Antibody Fv design against Sigma-70, region 4, from Blautia

Target sequence: MPHGSGGGDLSGYAARMDELERKIIKARYKRIQILKEIRDHIERMEDENEKDVLVYRYIRNMKWEDIAVKMNYRRQHVLRIHGKALINFKM

Starting Fv, with the heavy chain (HC) and light chain (LC) each numbered sequentially: VH: DVQLVESGGGLVQPGGSRKLSCAASGFSIDEAYMHWVRQAPEMGLEWVAYITGYLNVIYYGDTVKGRFTISRDNPKNTLFLQMTSLRSEDTAMYYCAREDNDPGGAWNALAYWGQGTSVTVSS VL: NIMLTQSPSSLAVSAGERVTMSCKSTQSLYSRWIEYYILAWYQQKPGQSPKLLIYWASIRASGVPDRFTGSGSGTDFTLTINSVQPEDLAVYYCHQDKGHTTFGGGTKLEIK

The predicted pose of the binder on its target:
């Protein structure tokens, strides 16, 4: 550990660390709120399959193959739903 | 403390225009869902419009779509409702409201309301 | 749009009585990724702005007395006031935000 002789540097370092921590916390909070806004927008869509594909793909980060298994559709059909979902999602 | 104060109401002629303001304090309006809700005399609540916090997604009620515009001035922490082509049916108390988007808050509910500002559309 | 129908439109009870009122939606209000029903209840006393009572169908907002209880699922929801007080004279509105936000028509509660 430093012997503490650089008080201005140590206090400046502590202030910069505190500011960085506040920025990180604020960024995480903002991410949560943005995801909520996206989820709310998806929820307002009409087609349940389109909502599910968007949630599985972009909120839960699932691969196309895993989405197909979960929804009991062929991968090709999931991709068709996805294309329609993107058109209907428009923000 | 969260506070919402509406202003800009009054008497206006049919076909006229009016811009309502909602001054917010205790939070940043660029981080919250902000709504306008109105209530005609002796009637129920009718949702008018909202704007989302970060992504600025805007929705309007069917009765006002095309005539009203919701907007905000983030530096002034103020929400607006620009009303045009006003009709007698637009006569109402206009409320500004905010969702509580904090973690653990009442998500998707209008936790905070202003006192309202009255608009009367009359010839 | 998801429509909300409240009943009754009005009722009158004596202080201390139990009151229930209904809100029915045209579609389920369940959000599968939030795992809650996106329905709220508001109280509007004469001459005042609405006040949030219940959110997510059953969670009391901060400062709301225990006598107010929300319940229900799917498309059928109930607000109960277990022992009505004179200050509960108000119109009560339900509100959904599962789809584009809408309000019910209201239930007017009068105290005899």
């Amino acid at each position: 550990m430093p012997h503490g002789s650089g008080g201005g540097d140590l206090s400046g370092y502590a202030a910069r660390m505190d500011e960085l921590e506040r920025k990180i916390i604020k960024a995480r909070y903002k991410r949560i709120q943005i995801l909520k806004e996206i989820r709310d927008h998806i929820e307002r869509m009409e087609d349940e399959n389109e909502k599910d594909v968007l949630v599985y793909r972009y909120i839960r980060n699932m691969k196309w193959e895993d989405i197909a298994v979960k929804m009991n559709y062929r991968r090709q059909h999931v991709l068709r739903i996805h294309g329609k979902a993107l058109i209907n999602f428009k923000m | 403390d969260v506070q919402l104060v509406e202003s800009g109401g009054g008497l206006v002629q049919p076909g006229g225009s009016r811009k309502l303001s909602c001054a917010a304090s205790g939070f940043s309006i660029d981080e919250a869902y902000m709504h306008w809700v109105r209530q005609a005399p002796e009637m129920g609540l009718e949702w008018v419009a909202y704007i989302t916090g970060y992504l600025n997604v805007i929705y309007y009620g069917d009765t006002v779509k095309g005539r009203f515009t919701i907007s905000r001035d983030n530096p002034k922490n103020t929400l607006f409702l620009q009303m045009t082509s006003l009709r007698s049916e637009d006569t109402a108390m206009y409320y500004c409201a905010r969702e509580d988007n904090d973690p653990g808050g009442a998500w998707n509910a209008l936790a905070y309301w202003g006192q309202g500002t009255s608009v009367t559309v009359s010839s | 749009n998801i429509m909300l129908t409240q009943s009754p439109s009005s009722l009158a009870v004596s202080a201390g009585e139990r009151v229930t009122m209904s809100c029915k939606s045209t579609q389920s209000l369940y959000s599968r990724w939030i795992e809650y029903y996106i329905l709220a209840w508001y109280q509007q006393k004469p001459g005042q702005s609405p006040k949030l009572l219940i959110y997510w169908a059953s969670i009391r907002a901060s400062g709301v007395p225990d006598r107010f209880t929300g319940s229900g699922s799917g498309t059928d929801f109930t607000l109960t006031i277990n022992s009505v007080q004179p200050e509960d004279l108000a119109v009560y509105y339900c509100h959904q935000d599962k789809g584009h936000t809408t309000f019910g028509g209201g239930t007017k509660l009068e105290i005899k």

All structures and binding effects described here are computer predictions, not measurements.

1. What happens when the starting design, the first template, receives LC R32P in CDR-L1 and LC D97L in CDR-L3? Result: Predicted binding is about the same, so the template stays. LC R32 forms salt bridges with the target's E48 and D52, whereas proline only grazes target E43. Leucine at LC 97 trades a salt bridge to target R44 for packing against it. These charge pairs may be dispensable, or small packing shifts around the HC may offset their loss.

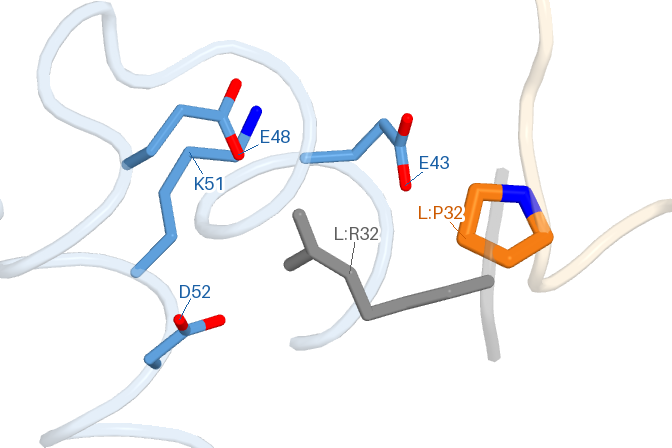
LC R32P near target E43, E48, K51 and D52, with the old side chain in gray, the new one in orange and target residues in blue. Here and below, any dashes link polar atoms that lie close in one sampled model; some don't hold up in repeat predictions, and the text doesn't count them.

2. How does HC T52S, in CDR-H2, affect the design? Result: It is a better predicted binder and becomes the template. Serine, like threonine, hydrogen-bonds to the target's E37 and packs against it. Elsewhere, HC Y33 gains packing on target D40, and HC Y59 loses a hydrogen bond to target H41. Dropping a methyl group while keeping the hydroxyl may let the loop settle more comfortably around the glutamate.

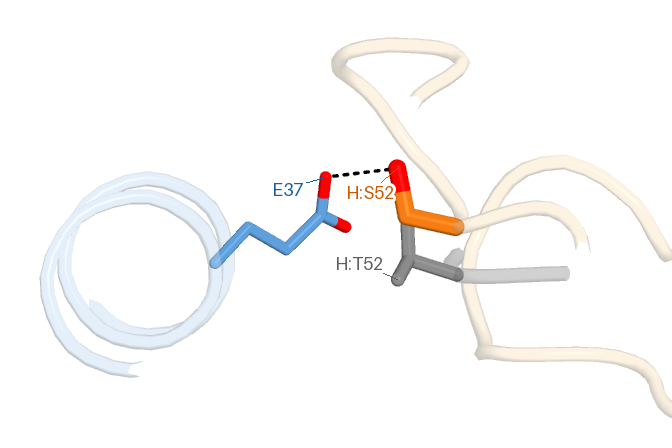
HC T52S beside target E37.

3. What follows from pairing HC D100S with HC W107Y in CDR-H3? Result: The pair gives a poorer predicted binder and is dropped. HC 100 has no lasting contact with the target as either residue. HC W107 lies against the target's I32 and K36, but the smaller tyrosine reaches only K36. Lost hydrophobic coverage is a plausible cause, although an effect of HC D100S on loop shape cannot be excluded.

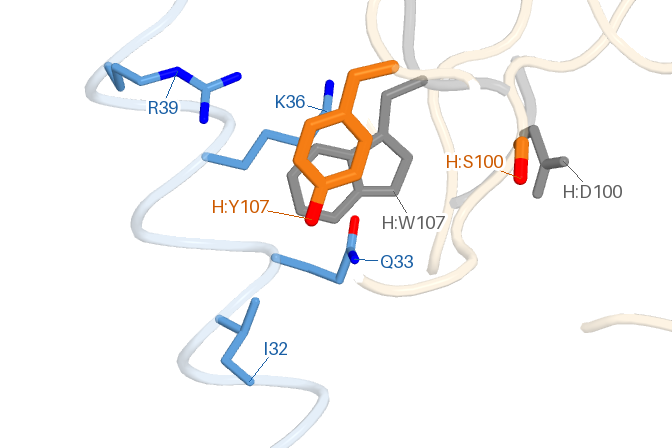
HC W107Y and HC D100S, with target I32, Q33, K36 and R39.

4. What does HC P103L do in the same loop? Result: Predicted binding is essentially unchanged, and proline is retained. Leucine keeps the packing on the target's Y29 and extends it to I32. The extra nonpolar contact brings no clear benefit, perhaps because the loop also gives up the rigidity of proline.

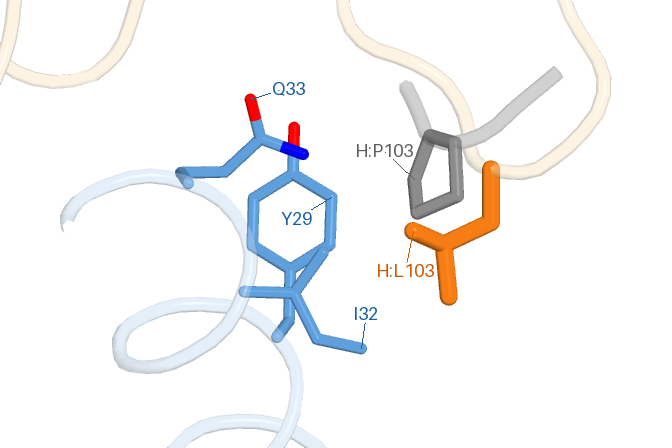
HC P103L near target Y29, I32 and Q33.

5. How does the design respond to HC G53N in CDR-H2? Result: It becomes a far poorer predicted binder, and the mutation is discarded. In the template, the backbone of HC G53 hydrogen-bonds to the target's E37. The variant cannot be placed reliably on the target, so its contacts are unknown. Glycine takes little room and allows unusual backbone angles, so asparagine may crowd or distort this turn.

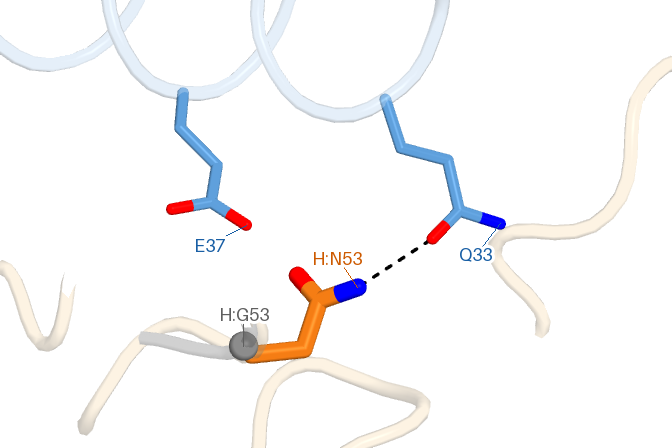
HC G53N with target Q33 and E37.

6. What is the effect of HC N108L in CDR-H3 together with LC K98E in CDR-L3? Result: A far poorer predicted binder emerges, and neither mutation is kept. In the template, HC N108 hydrogen-bonds to the target's D40, while LC K98 packs on and forms a salt bridge with target E43, despite lying near target K51. No trustworthy binding arrangement is found for the variant. Leucine cannot make the side-chain hydrogen bond, and glutamate would face a like charge at E43, so either mutation or both could be responsible.

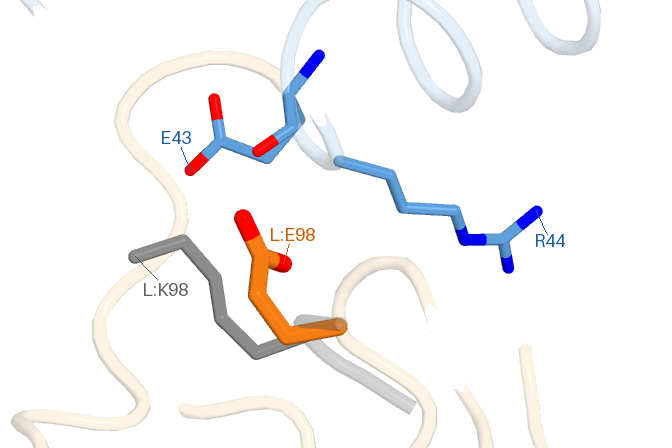
LC K98E near target E43 and R44, with the variant laid onto the earlier design's pose.

7. What if HC W107Y is combined with LC T101L in CDR-L3? Result: This is a poorer predicted binder, so the template stands. Tyrosine again keeps the target's K36 and loses I32. LC 101 goes from no stable contact to brushing target R44, while LC G99 loses its backbone hydrogen bond to that arginine and LC H100 its packing on it. The parallel with step 3 suggests that HC 107 prefers tryptophan, though neither step isolates the mutation.

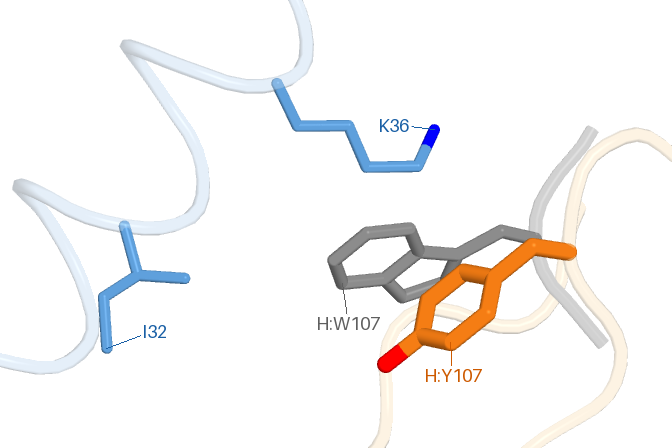
HC W107Y beside target I32 and K36.

8. How do HC V57I in CDR-H2 and HC P103Y in CDR-H3 fare together? Result: They yield a better predicted binder, and both enter the template. Valine only skims the target's H41 and M91, whereas the longer isoleucine packs against H41. Tyrosine at HC 103 makes less contact with target Y29 than proline does. LC R32 gains a salt bridge to target E43 and LC D97 a backbone hydrogen bond to target R44, while HC E99 loses its salt bridge to target K36. A snugger fit at H41 is an appealing explanation, but the two mutations cannot be credited separately.

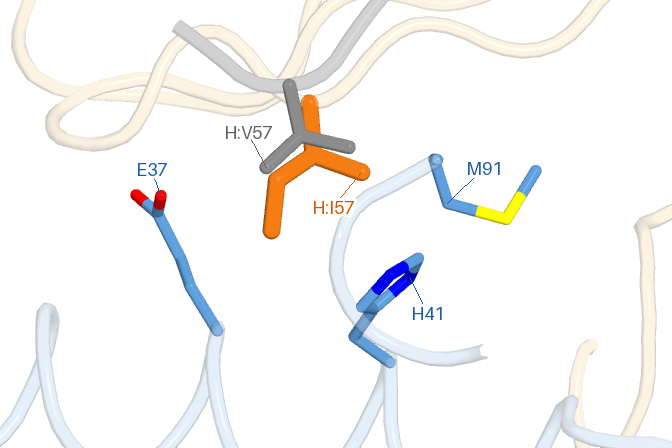
HC V57I with target E37, H41 and M91.

9. What comes of HC A106H in CDR-H3 plus LC I38Y in CDR-L1? Result: The variant is a poorer predicted binder and is set aside. Neither original residue holds a contact with the target. Histidine adds none, while the tyrosine packs on target E43. Salt bridges shift, and HC N101 loses its backbone hydrogen bonds to target Y29 and Q33. The added bulk may displace CDR-H3, costing more than the new packing returns.

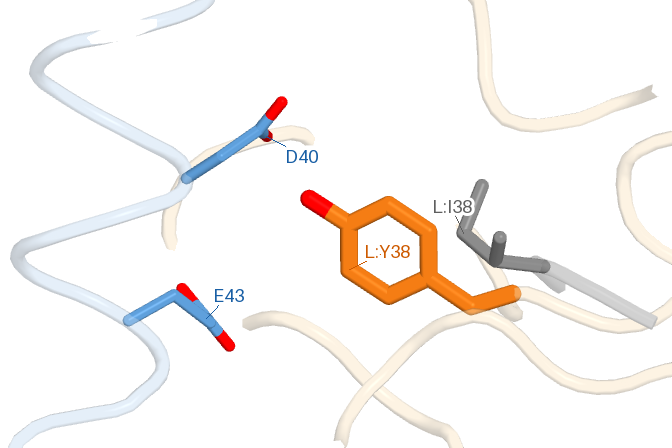
LC I38Y near target D40 and E43.

10. What does HC N101D, in CDR-H3, do on its own? Result: It makes a poorer predicted binder, so asparagine stays. The backbone hydrogen bonds from this position to the target's Y29 and Q33 disappear, leaving only a faint contact with Q33, although HC E99 regains its salt bridge to target K36. Aspartate is similar in size but adds a charge to an already acidic stretch of the loop, which may shift the backbone.

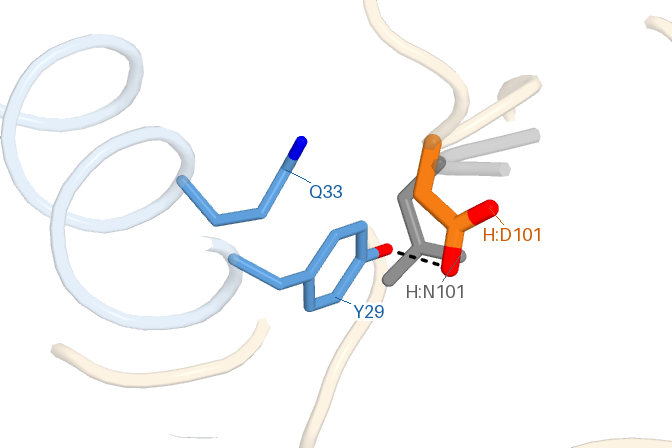
HC N101D with target Y29 and Q33.

11. What happens with HC Y33Q in CDR-H1 and HC Y59H in CDR-H2? Result: Together they produce a poorer predicted binder and are not carried forward. HC Y33 packs on the target's E37 and D40 and hydrogen-bonds to D40, whereas glutamine makes only glancing contact with target Q33, K36 and E37. Histidine at HC 59 exchanges packing on target H41 for a hydrogen bond. Among other shifts, HC Y50 loses its hydrogen bond to target R44. Losing the ring and hydroxyl at HC 33 seems the likelier cost, though it is not tested alone.

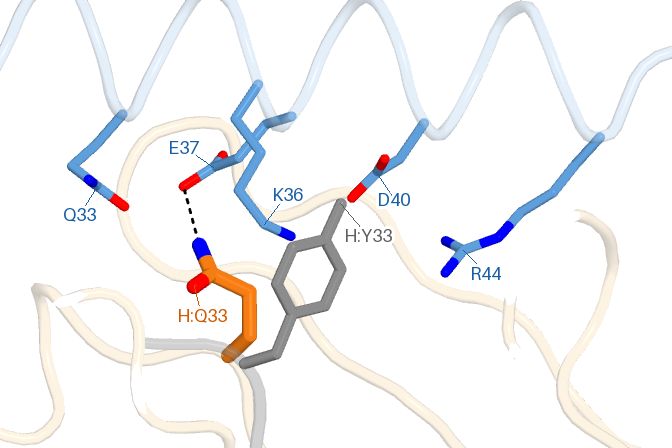
HC Y33Q among target Q33, K36, E37, D40 and R44.

12. How does LC T101P, in CDR-L3, compare with the template? Result: It is a comparable predicted binder, and the template is unchanged. Neither threonine nor proline engages the target, which fits the neutral outcome. The salt bridge from HC E99 to target K36 reappears without evident benefit.

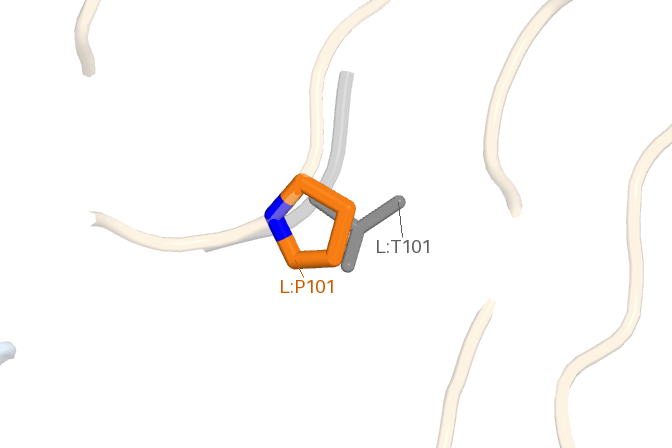
LC T101P, with no target residue close enough to be drawn.

13. What is the effect of LC W33Y in CDR-L1? Result: Predicted binding holds about level, and the mutation is not adopted. Tryptophan packs on the target's R39, E43, V55 and I59 and hydrogen-bonds to E43. Tyrosine packs on K51 in place of I59 and hydrogen-bonds instead to target D52, including its backbone. The new polar contacts appear to balance the lost ones.

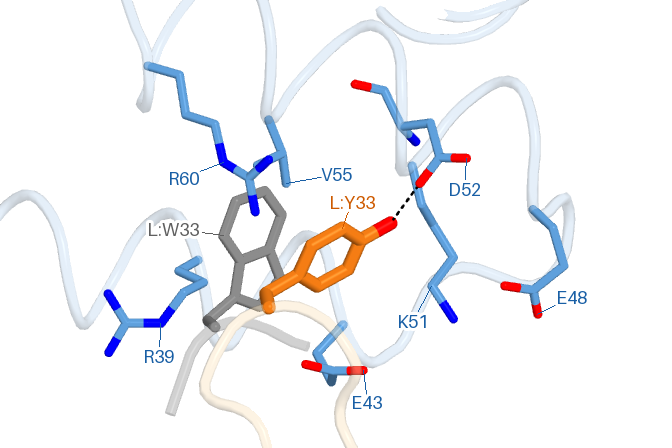
LC W33Y with target R39, E43, E48, K51, D52, V55 and R60, the old binder laid onto the new pose.

14. What if LC W33Y is joined by LC D97S in CDR-L3? Result: Again the variant is a similar predicted binder, and the template remains. Tyrosine makes the same contacts as in step 13. Serine gives up the salt bridge to the target's R44 but keeps a backbone hydrogen bond to it. Together with step 1, this suggests that the charge at LC 97 contributes little.

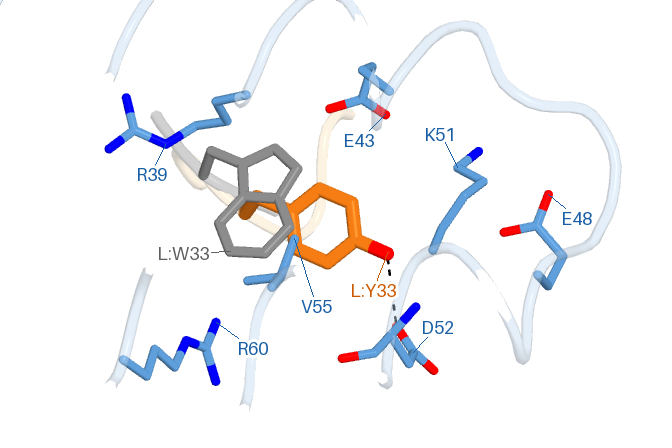
LC W33Y near target R39, E43, E48, K51, D52, V55 and R60, the old binder laid onto the new pose.

15. What if LC W33Y is paired with HC N108D in CDR-H3? Result: This combination is a better predicted binder and becomes the template. HC N108 by now sits only loosely against the target's K36, D40 and R44. Aspartate forms a salt bridge with K36, despite the nearby like charge of D40. LC Y33 again hydrogen-bonds to target D52 and packs on target E43, K51, D52 and V55. Because LC W33Y alone is neutral on the same template, the gain probably comes from HC N108D, either by itself or in concert with the tyrosine.

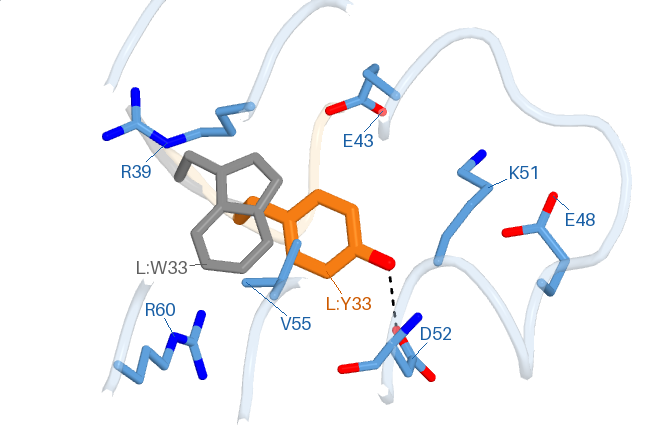
LC W33Y beside target R39, E43, E48, K51, D52, V55 and R60, the old binder laid onto the new pose.

The best design overall carries HC T52S, V57I, P103Y and N108D, plus LC W33Y. It is a far better predicted binder than the starting design, with moderate confidence in the modelled interface.

Final sequence: VH: DVQLVESGGGLVQPGGSRKLSCAASGFSIDEAYMHWVRQAPEMGLEWVAYISGYLNIIYYGDTVKGRFTISRDNPKNTLFLQMTSLRSEDTAMYYCAREDNDYGGAWDALAYWGQGTSVTVSS VL: NIMLTQSPSSLAVSAGERVTMSCKSTQSLYSRYIEYYILAWYQQKPGQSPKLLIYWASIRASGVPDRFTGSGSGTDFTLTINSVQPEDLAVYYCHQDKGHTTFGGGTKLEIK

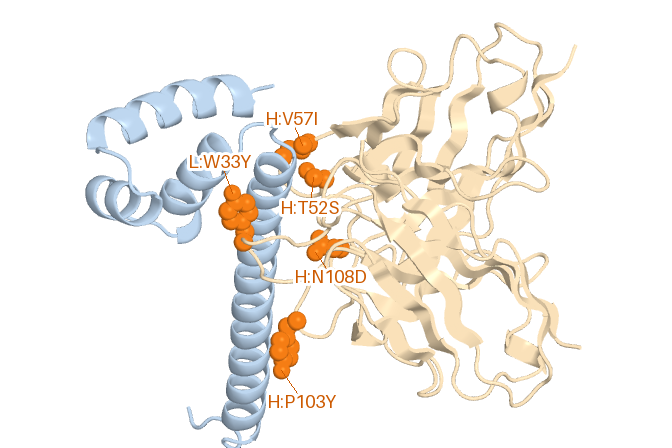
The whole final complex, with the target in pale blue, the binder in pale orange and side chains that differ from the start as orange spheres.

What does this helical target want from a binder? Around target E37, the predictions favor a small hydroxyl side chain at HC 52 and glycine at HC 53, with the backbones of HC 53 to 55 bonding to the glutamate. They favor tyrosine at HC 33 for target D40, tryptophan at HC 107 over target I32 and K36, and neutral asparagine at HC 101 by target Q33. Isoleucine at HC 57 against target H41 and aspartate at HC 108 facing target K36 also look useful, though each arrives with a second mutation.

On the LC side, the predictions accept either tryptophan or tyrosine at LC 33 over target E43 and V55, and favor keeping LC K98 opposite E43. Target R44 is held by HC Y50, HC Y59 and the CDR-L3 backbone, and the charge at LC 97 seems optional. The clearest things to avoid are asparagine at HC 53 and aspartate at HC 101. On the evidence of paired mutations, the predictions also disfavor shrinking the aromatics at HC 33 and HC 107, adding bulk at both HC 106 and LC 38, and combining leucine at HC 108 with an acid at LC 98.